Target, an ImmA/IrrE family metallo-endopeptidase from Bacillota: MINLIDYLWGYAERHGIRCIWFDGSPDEEPYSRLAKYNSKEILVNINWKHANLLPFKVGHITGHLEHNDNHLNEELLKFDRDKIEKNADLYAAGLISGYALKNGFNFTTYRELYFKFGIPLYLLNC

Starting binder, an 85-residue minibinder: MKKFGLFFEFLEKAAEFLSKDESLKPEQRKKARKILKKFRKAIKKSRESGENIESELIQLFLELARFLEAIGIPFERAVFIVSSL

The site was a largely helical surface running from target Lys86 to Leu101, together with the segments around its Tyr110 and Leu124. The binder met it with its first and third helices and the loops at either end of its chain. Nothing was tested at the bench: all structures and effects on binding came from a model. Each design made swaps in the baseline, the best binder so far, which changed only where stated.

Phenylalanine in place of Leu6, isoleucine in place of Phe75, leucine in place of Glu76 and tryptophan in place of Phe80 loosened the predicted hold. No reliable pose emerged, and no single swap could be blamed, though leucine could not keep Glu76's salt bridge to target Lys102.

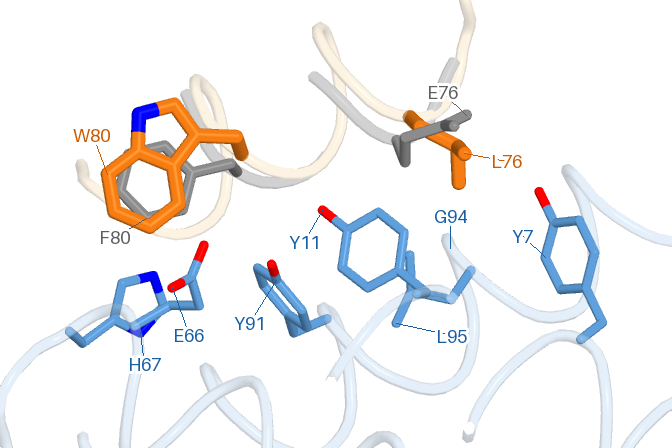
Leu76 and Trp80 near target Tyr11, His67 and Tyr91, with old side chains gray, new ones orange and target residues blue. Dashes in these pictures mark polar contacts in a single prediction; the text goes by what most predictions agree on, which may be fewer bonds.

With asparagine in place of both Lys2 and Phe7, and glutamate in place of Ser84, predicted recognition deteriorated sharply. The model could not place this design with confidence. Lys2 and Ser84 had only grazed the target, so suspicion fell on Phe7, whose ring in the first helix had rested on target Ala93 and Leu124.

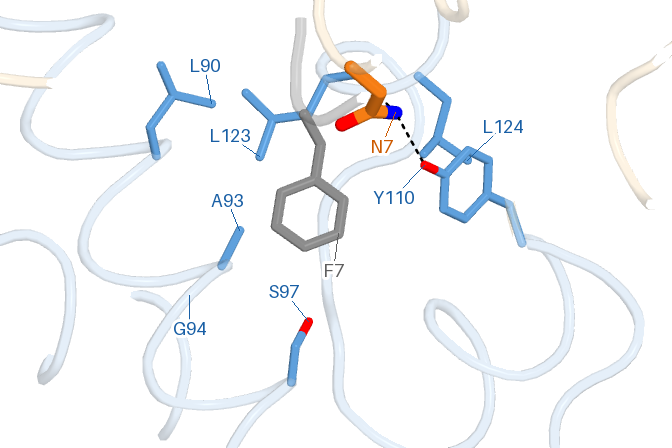
Asn7 in place of Phe7, near target Ala93, Leu123 and Leu124.

Asparagine in place of Val79 made the binder, by prediction, bind about as before. This loop position kept target Tyr91 and lost Gly94, while binder Phe80 and Ser83 also shed contacts, apparently at little cost.

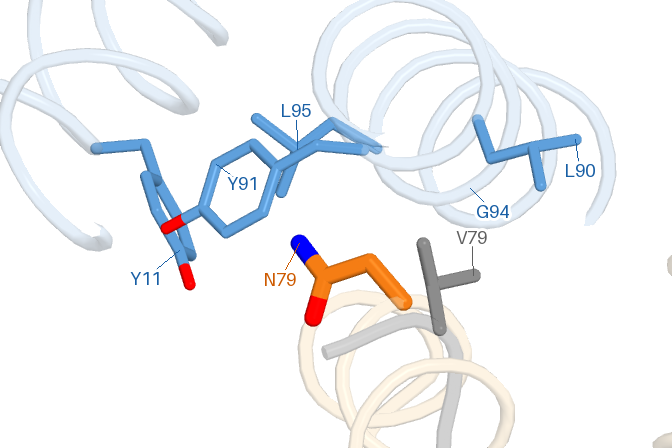
Asn79 in place of Val79, near target Tyr91 and Gly94.

What tyrosine in place of Glu54, threonine in place of Ser55 and glutamine in place of Glu76 produced was weaker predicted binding, with an uncertain pose. Glu54, in the third helix, had lain against target Thr109 and Tyr110 and hydrogen-bonded to the latter's backbone. Disturbing that fit may have mattered, as may neutralizing position 76.

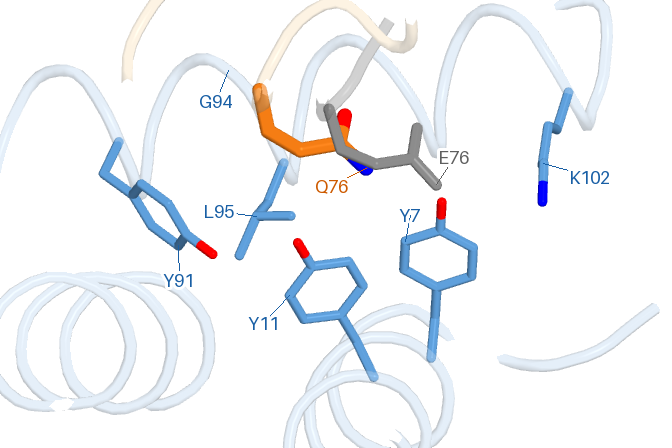
Gln76 in place of Glu76, near target Tyr11, Leu95 and Lys102.

Tryptophan in place of Leu6, tyrosine in place of Phe7 and serine in place of Phe61 appeared to have little effect on modelled binding. Trp6 exchanged target Leu90 for Tyr122, and Tyr7 stayed on target Ala93 while hydrogen-bonding to Ser97. The small Ser61 gave up packing on target Ser97, Leu101 and Phe107, so gains and losses may have cancelled.

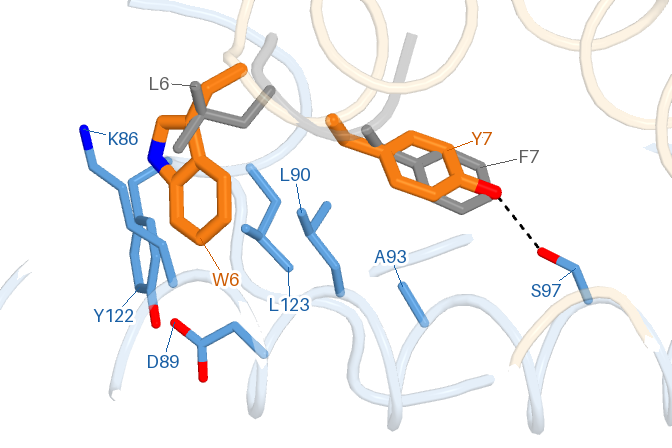
Trp6 and Tyr7 near target Lys86, Ser97 and Tyr122.

Valine in place of Phe80 sent predicted binding upward, and this design became the baseline. The loop's ring had leaned on target His67 and Tyr91, whereas valine only brushed His67. Binder Lys13 also no longer sat near the like-charged target Lys86, but the contacts offered no firm explanation for the gain.

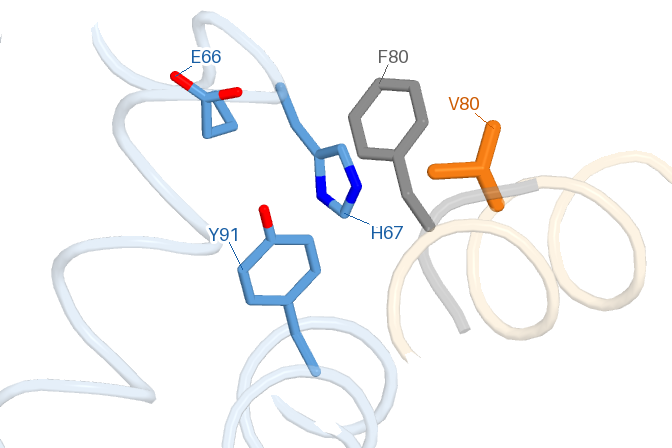
Val80 in place of Phe80, near target His67 and Tyr91.

Tyrosine in place of Lys3, leucine in place of Gly5, lysine in place of Phe75 and leucine in place of Glu76 left the computed hold far looser. No trustworthy pose remained. Gly5 had paired backbone to backbone with target Leu124, where a side chain might intrude, and lysine brought charge to Phe75's uncharged seat on target Gly94 and Ser97.

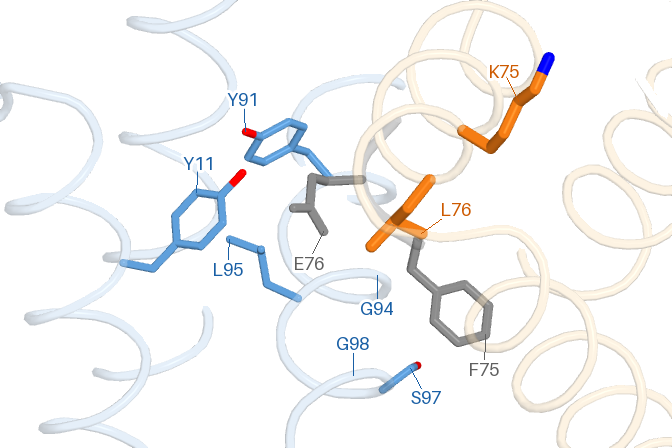
Lys75 and Leu76, laid onto the baseline's pose, near target Gly94, Leu95 and Ser97.

When glutamine went in place of Phe7, predicted recognition collapsed, along with confidence in the pose. This lone swap showed how much rested on that side chain. A flexible, polar amide was presumably a poor substitute for a ring against the nonpolar target Ala93, Leu123 and Leu124.

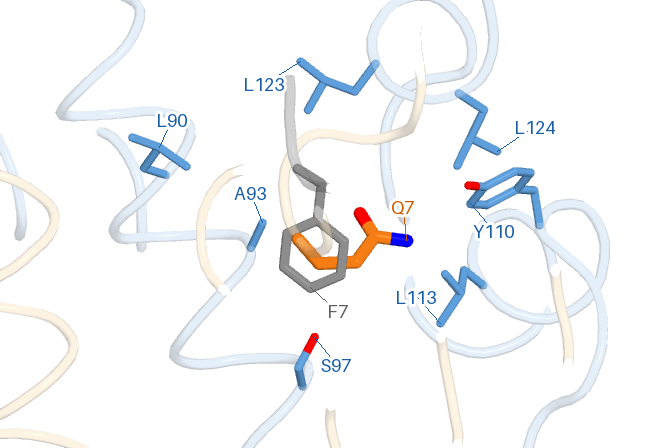
Gln7 in place of Phe7, near target Ala93, Leu123 and Leu124.

Valine in place of Phe8 and glutamine in place of Ser83 made the binder bind worse in the model. Gln83 gained packing and a hydrogen bond to the backbone of target Asn87. Valine, however, scarcely reached target Tyr110 and Leu124, which the ring had covered, and that loss seemed the likelier cause.

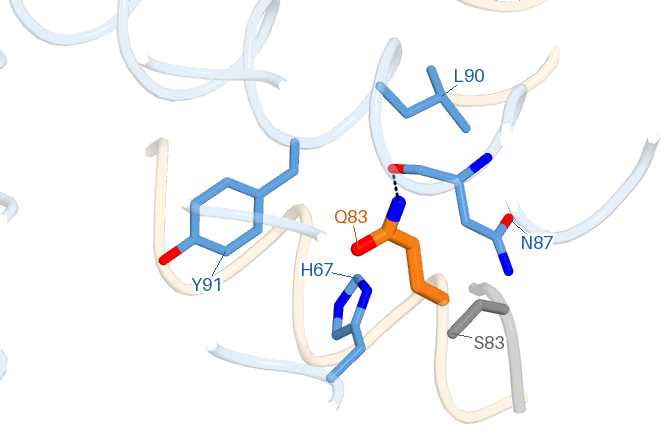
Gln83 in place of Ser83, near target His67 and Asn87.

Tryptophan in place of both Leu6 and Phe7, with leucine in place of Phe10, produced much weaker predicted binding and no settled pose. These first-helix residues had covered target Leu90, Ala93 and Leu123. Trp6 had been tolerated in other company, so crowding by adjacent tryptophans or the loss of the Phe10 ring were plausible causes.

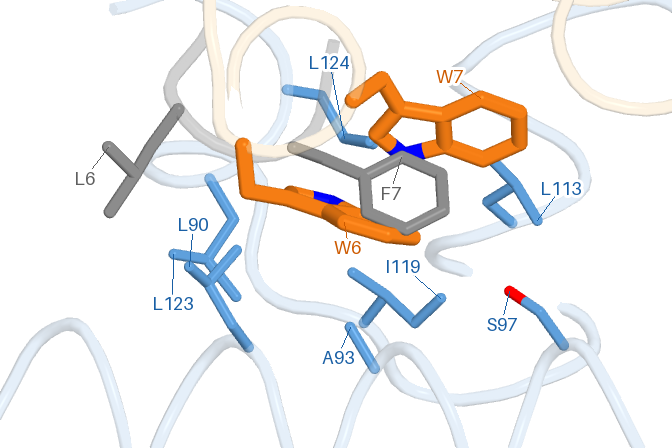
Trp6 and Trp7 near target Leu90, Ala93 and Leu123.

Glycine in place of Lys3 and leucine in place of Ile58 appeared to improve modelled binding, and both were carried forward. Leu58 kept the stretch from target Phe107 to Tyr110 but lost Leu113, while Gly3 lay lightly by target Tyr110 and Asn125. Glycine's flexibility may have helped the loop settle, though the contacts did not separate the swaps.

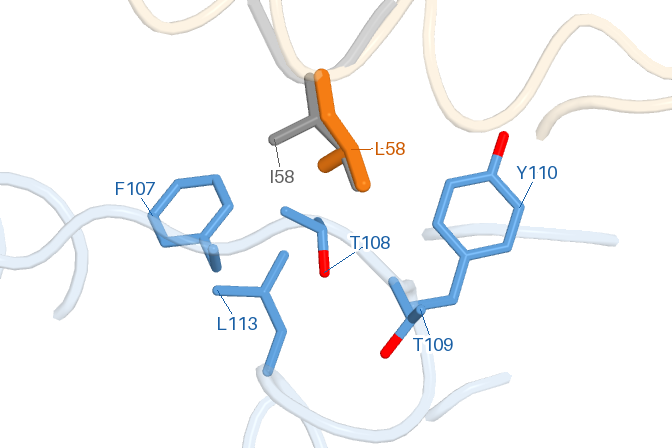
Leu58 in place of Ile58, beside target Phe107, Tyr110 and Leu113.

With leucine in place of Ala65, proline in place of Glu76 and asparagine in place of Val79, predicted binding moved steeply upward, giving a new baseline. Alanine had reached only target Leu101, whereas leucine extended from the third helix to Phe105 and Phe107 as well. Pro76 and Asn79 largely withdrew from the target. Asn79 alone had earlier changed little, which suggested better filling of that hydrophobic patch, a stiffer loop from proline, or both.

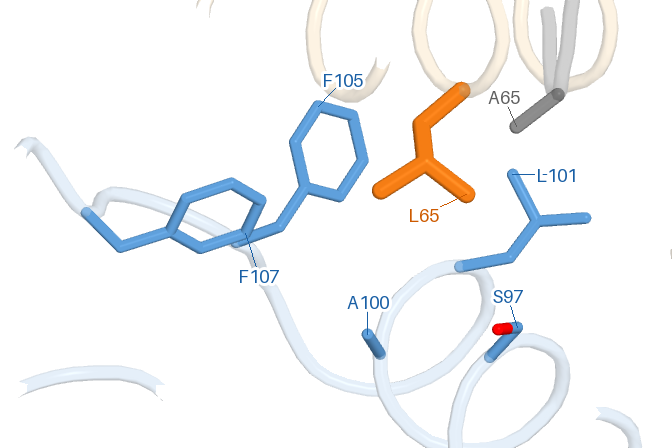
Leu65 in place of Ala65, near target Leu101, Phe105 and Phe107.

Tyrosine in place of each of Phe4, Phe10 and Phe61, with threonine in place of Leu62, tightened the predicted hold, and this design became the baseline. Tyr10 added target Ala93 to Leu90 and Gly94, and Tyr61 hydrogen-bonded to target Ser97. Tyr4 remained peripheral, and Thr62 gave up packing on target Phe105 and Phe107. Binder Arg77 and Ala78 meanwhile settled onto target Tyr91 and Leu90, respectively. The credit belonged to the set as a whole.

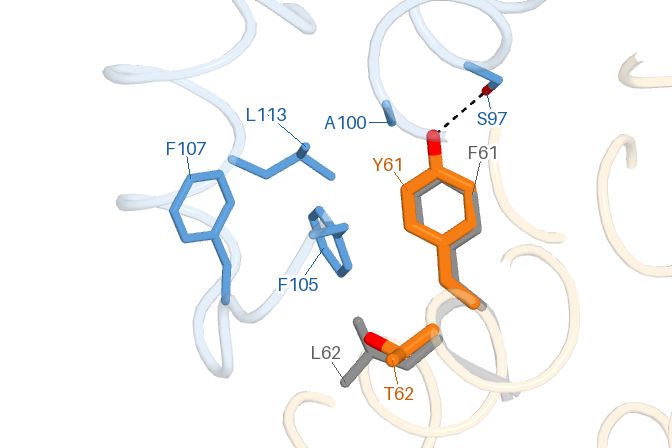
Tyr61 and Thr62 near target Ser97, Phe105 and Phe107.

Once phenylalanine stood in place of both Tyr4 and Arg77, computed recognition deteriorated greatly. Position 4 merely regained its former residue and still only skimmed the target. Arg77 had hydrogen-bonded to target Tyr11 and lain along Tyr91 and Leu95, whereas Phe77 found no lasting contact. Losing a long side chain with a polar tip was the probable cause.

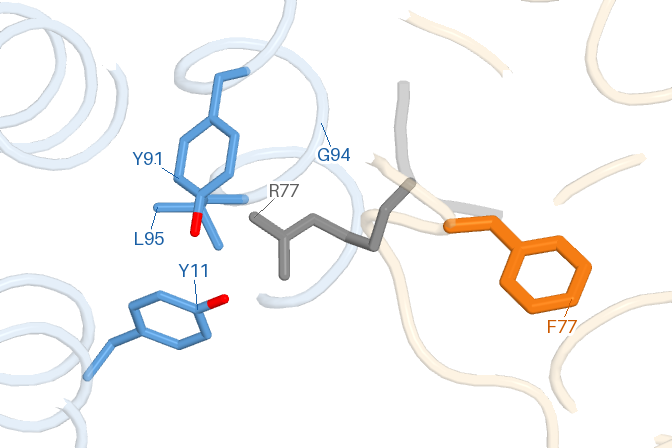
Phe77 in place of Arg77, near target Tyr11, Tyr91 and Leu95.

Glutamine in place of Lys2, glutamate in place of Phe7, phenylalanine in place of Tyr10 and isoleucine in place of Leu68 made the binder a far worse predicted partner, without a dependable pose. Tyr10 had covered target Leu90 and Leu68 had met target Leu101, but a charge in Phe7's nonpolar seat was the chief suspect, given the result with glutamine there.

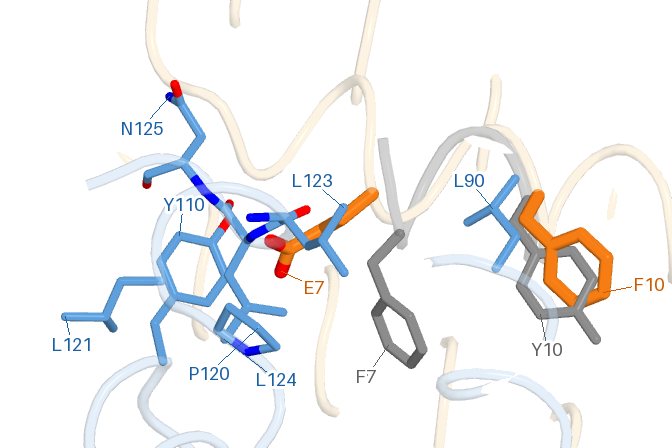
Glu7 and Phe10, laid onto the baseline's pose, near target Leu90, Leu123 and Leu124.

What isoleucine in place of Tyr10, phenylalanine in place of Arg77 and tyrosine in place of Ala78 yielded was far weaker computed binding, in a different pose. Ile10 retained only target Ala93, and Phe77 lay on target Gly94 rather than Tyr11, Tyr91 and Leu95. Tyr78 made no stable contact, perhaps being too large for alanine's spot on target Leu90.

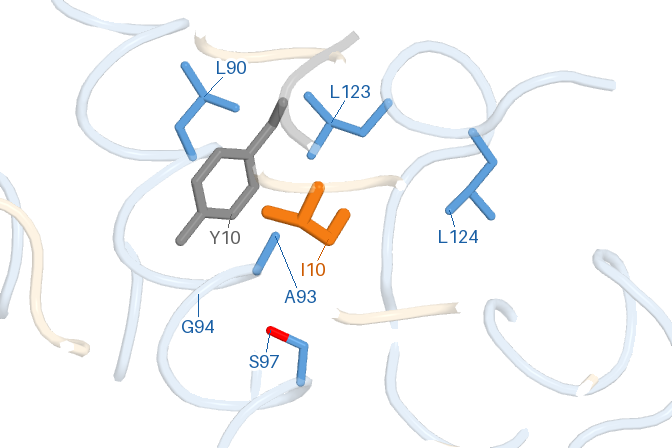
Ile10 in place of Tyr10, near target Leu90, Ala93 and Gly94.

Asparagine in place of Lys2 and isoleucine in place of Leu65 appeared to impair modelled binding severely. Position 2 remained marginal, while Ile65 kept target Leu101 but lost Ala100. The pose shifted, breaking the backbone hydrogen bonds from binder Gly3 and Gly5 to target Tyr110 and Leu124. Isoleucine branches close to the backbone and may have fitted this helical position poorly.

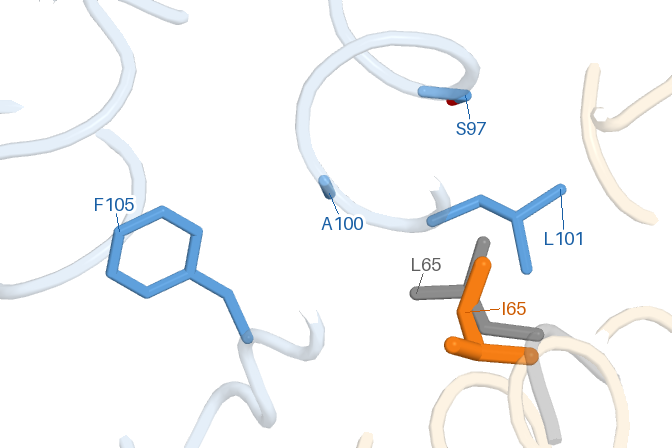
Ile65 in place of Leu65, near target Ala100 and Leu101.

Aspartate in place of Gly5 and isoleucine in place of Glu54 drove predicted binding steeply downward and left the pose in doubt. Both original residues had hydrogen-bonded to target backbone, at Leu124 and Tyr110 respectively. Aspartate may have strained the loop, and isoleucine's side chain could not form such a bond.

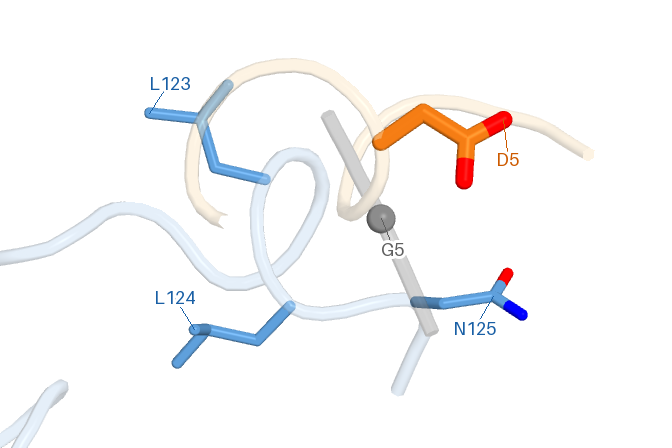
Asp5 in place of Gly5, near target Leu123, Leu124 and Asn125.

The best design overall was the baseline that introduced Tyr4, Tyr10, Tyr61 and Thr62, on top of Gly3, Leu58, Leu65, Pro76, Asn79 and Val80. It had a confidently modelled interface and was predicted to bind far better than the start.

Its sequence: MKGYGLFFEYLEKAAEFLSKDESLKPEQRKKARKILKKFRKAIKKSRESGENIESELLQLYTELLRFLEAIGIPFPRANVIVSSL

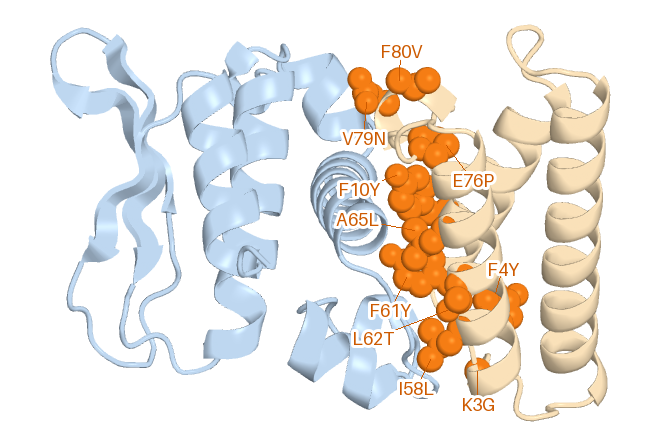
The whole final complex, with the target pale blue, the binder pale orange and side chains that differ from the start as orange spheres.

The predictions favored a binder whose Gly3, Gly5, Leu6 and Phe7 hydrogen-bonded through their backbone to target Tyr110, Leu123 and Leu124, with rings at binder positions 7, 8 and 10 covering the neighboring nonpolar surface. In the third helix they favored Leu58 by target Phe107, Leu65 and Leu68 on target Leu101, and hydrogen bonds from Glu54 and Tyr61 to target Tyr110 and Ser97. In the following loop they favored Phe75 on target Ser97, Arg77 reaching target Tyr11, a small residue at 78 and valine over phenylalanine at 80.

The clearest thing to avoid was a polar, non-aromatic residue at binder position 7. Replacing Gly5, Glu54 or Arg77, shrinking Phe8 and putting isoleucine at 65 were also disfavored by the model, although each was seen only alongside other swaps.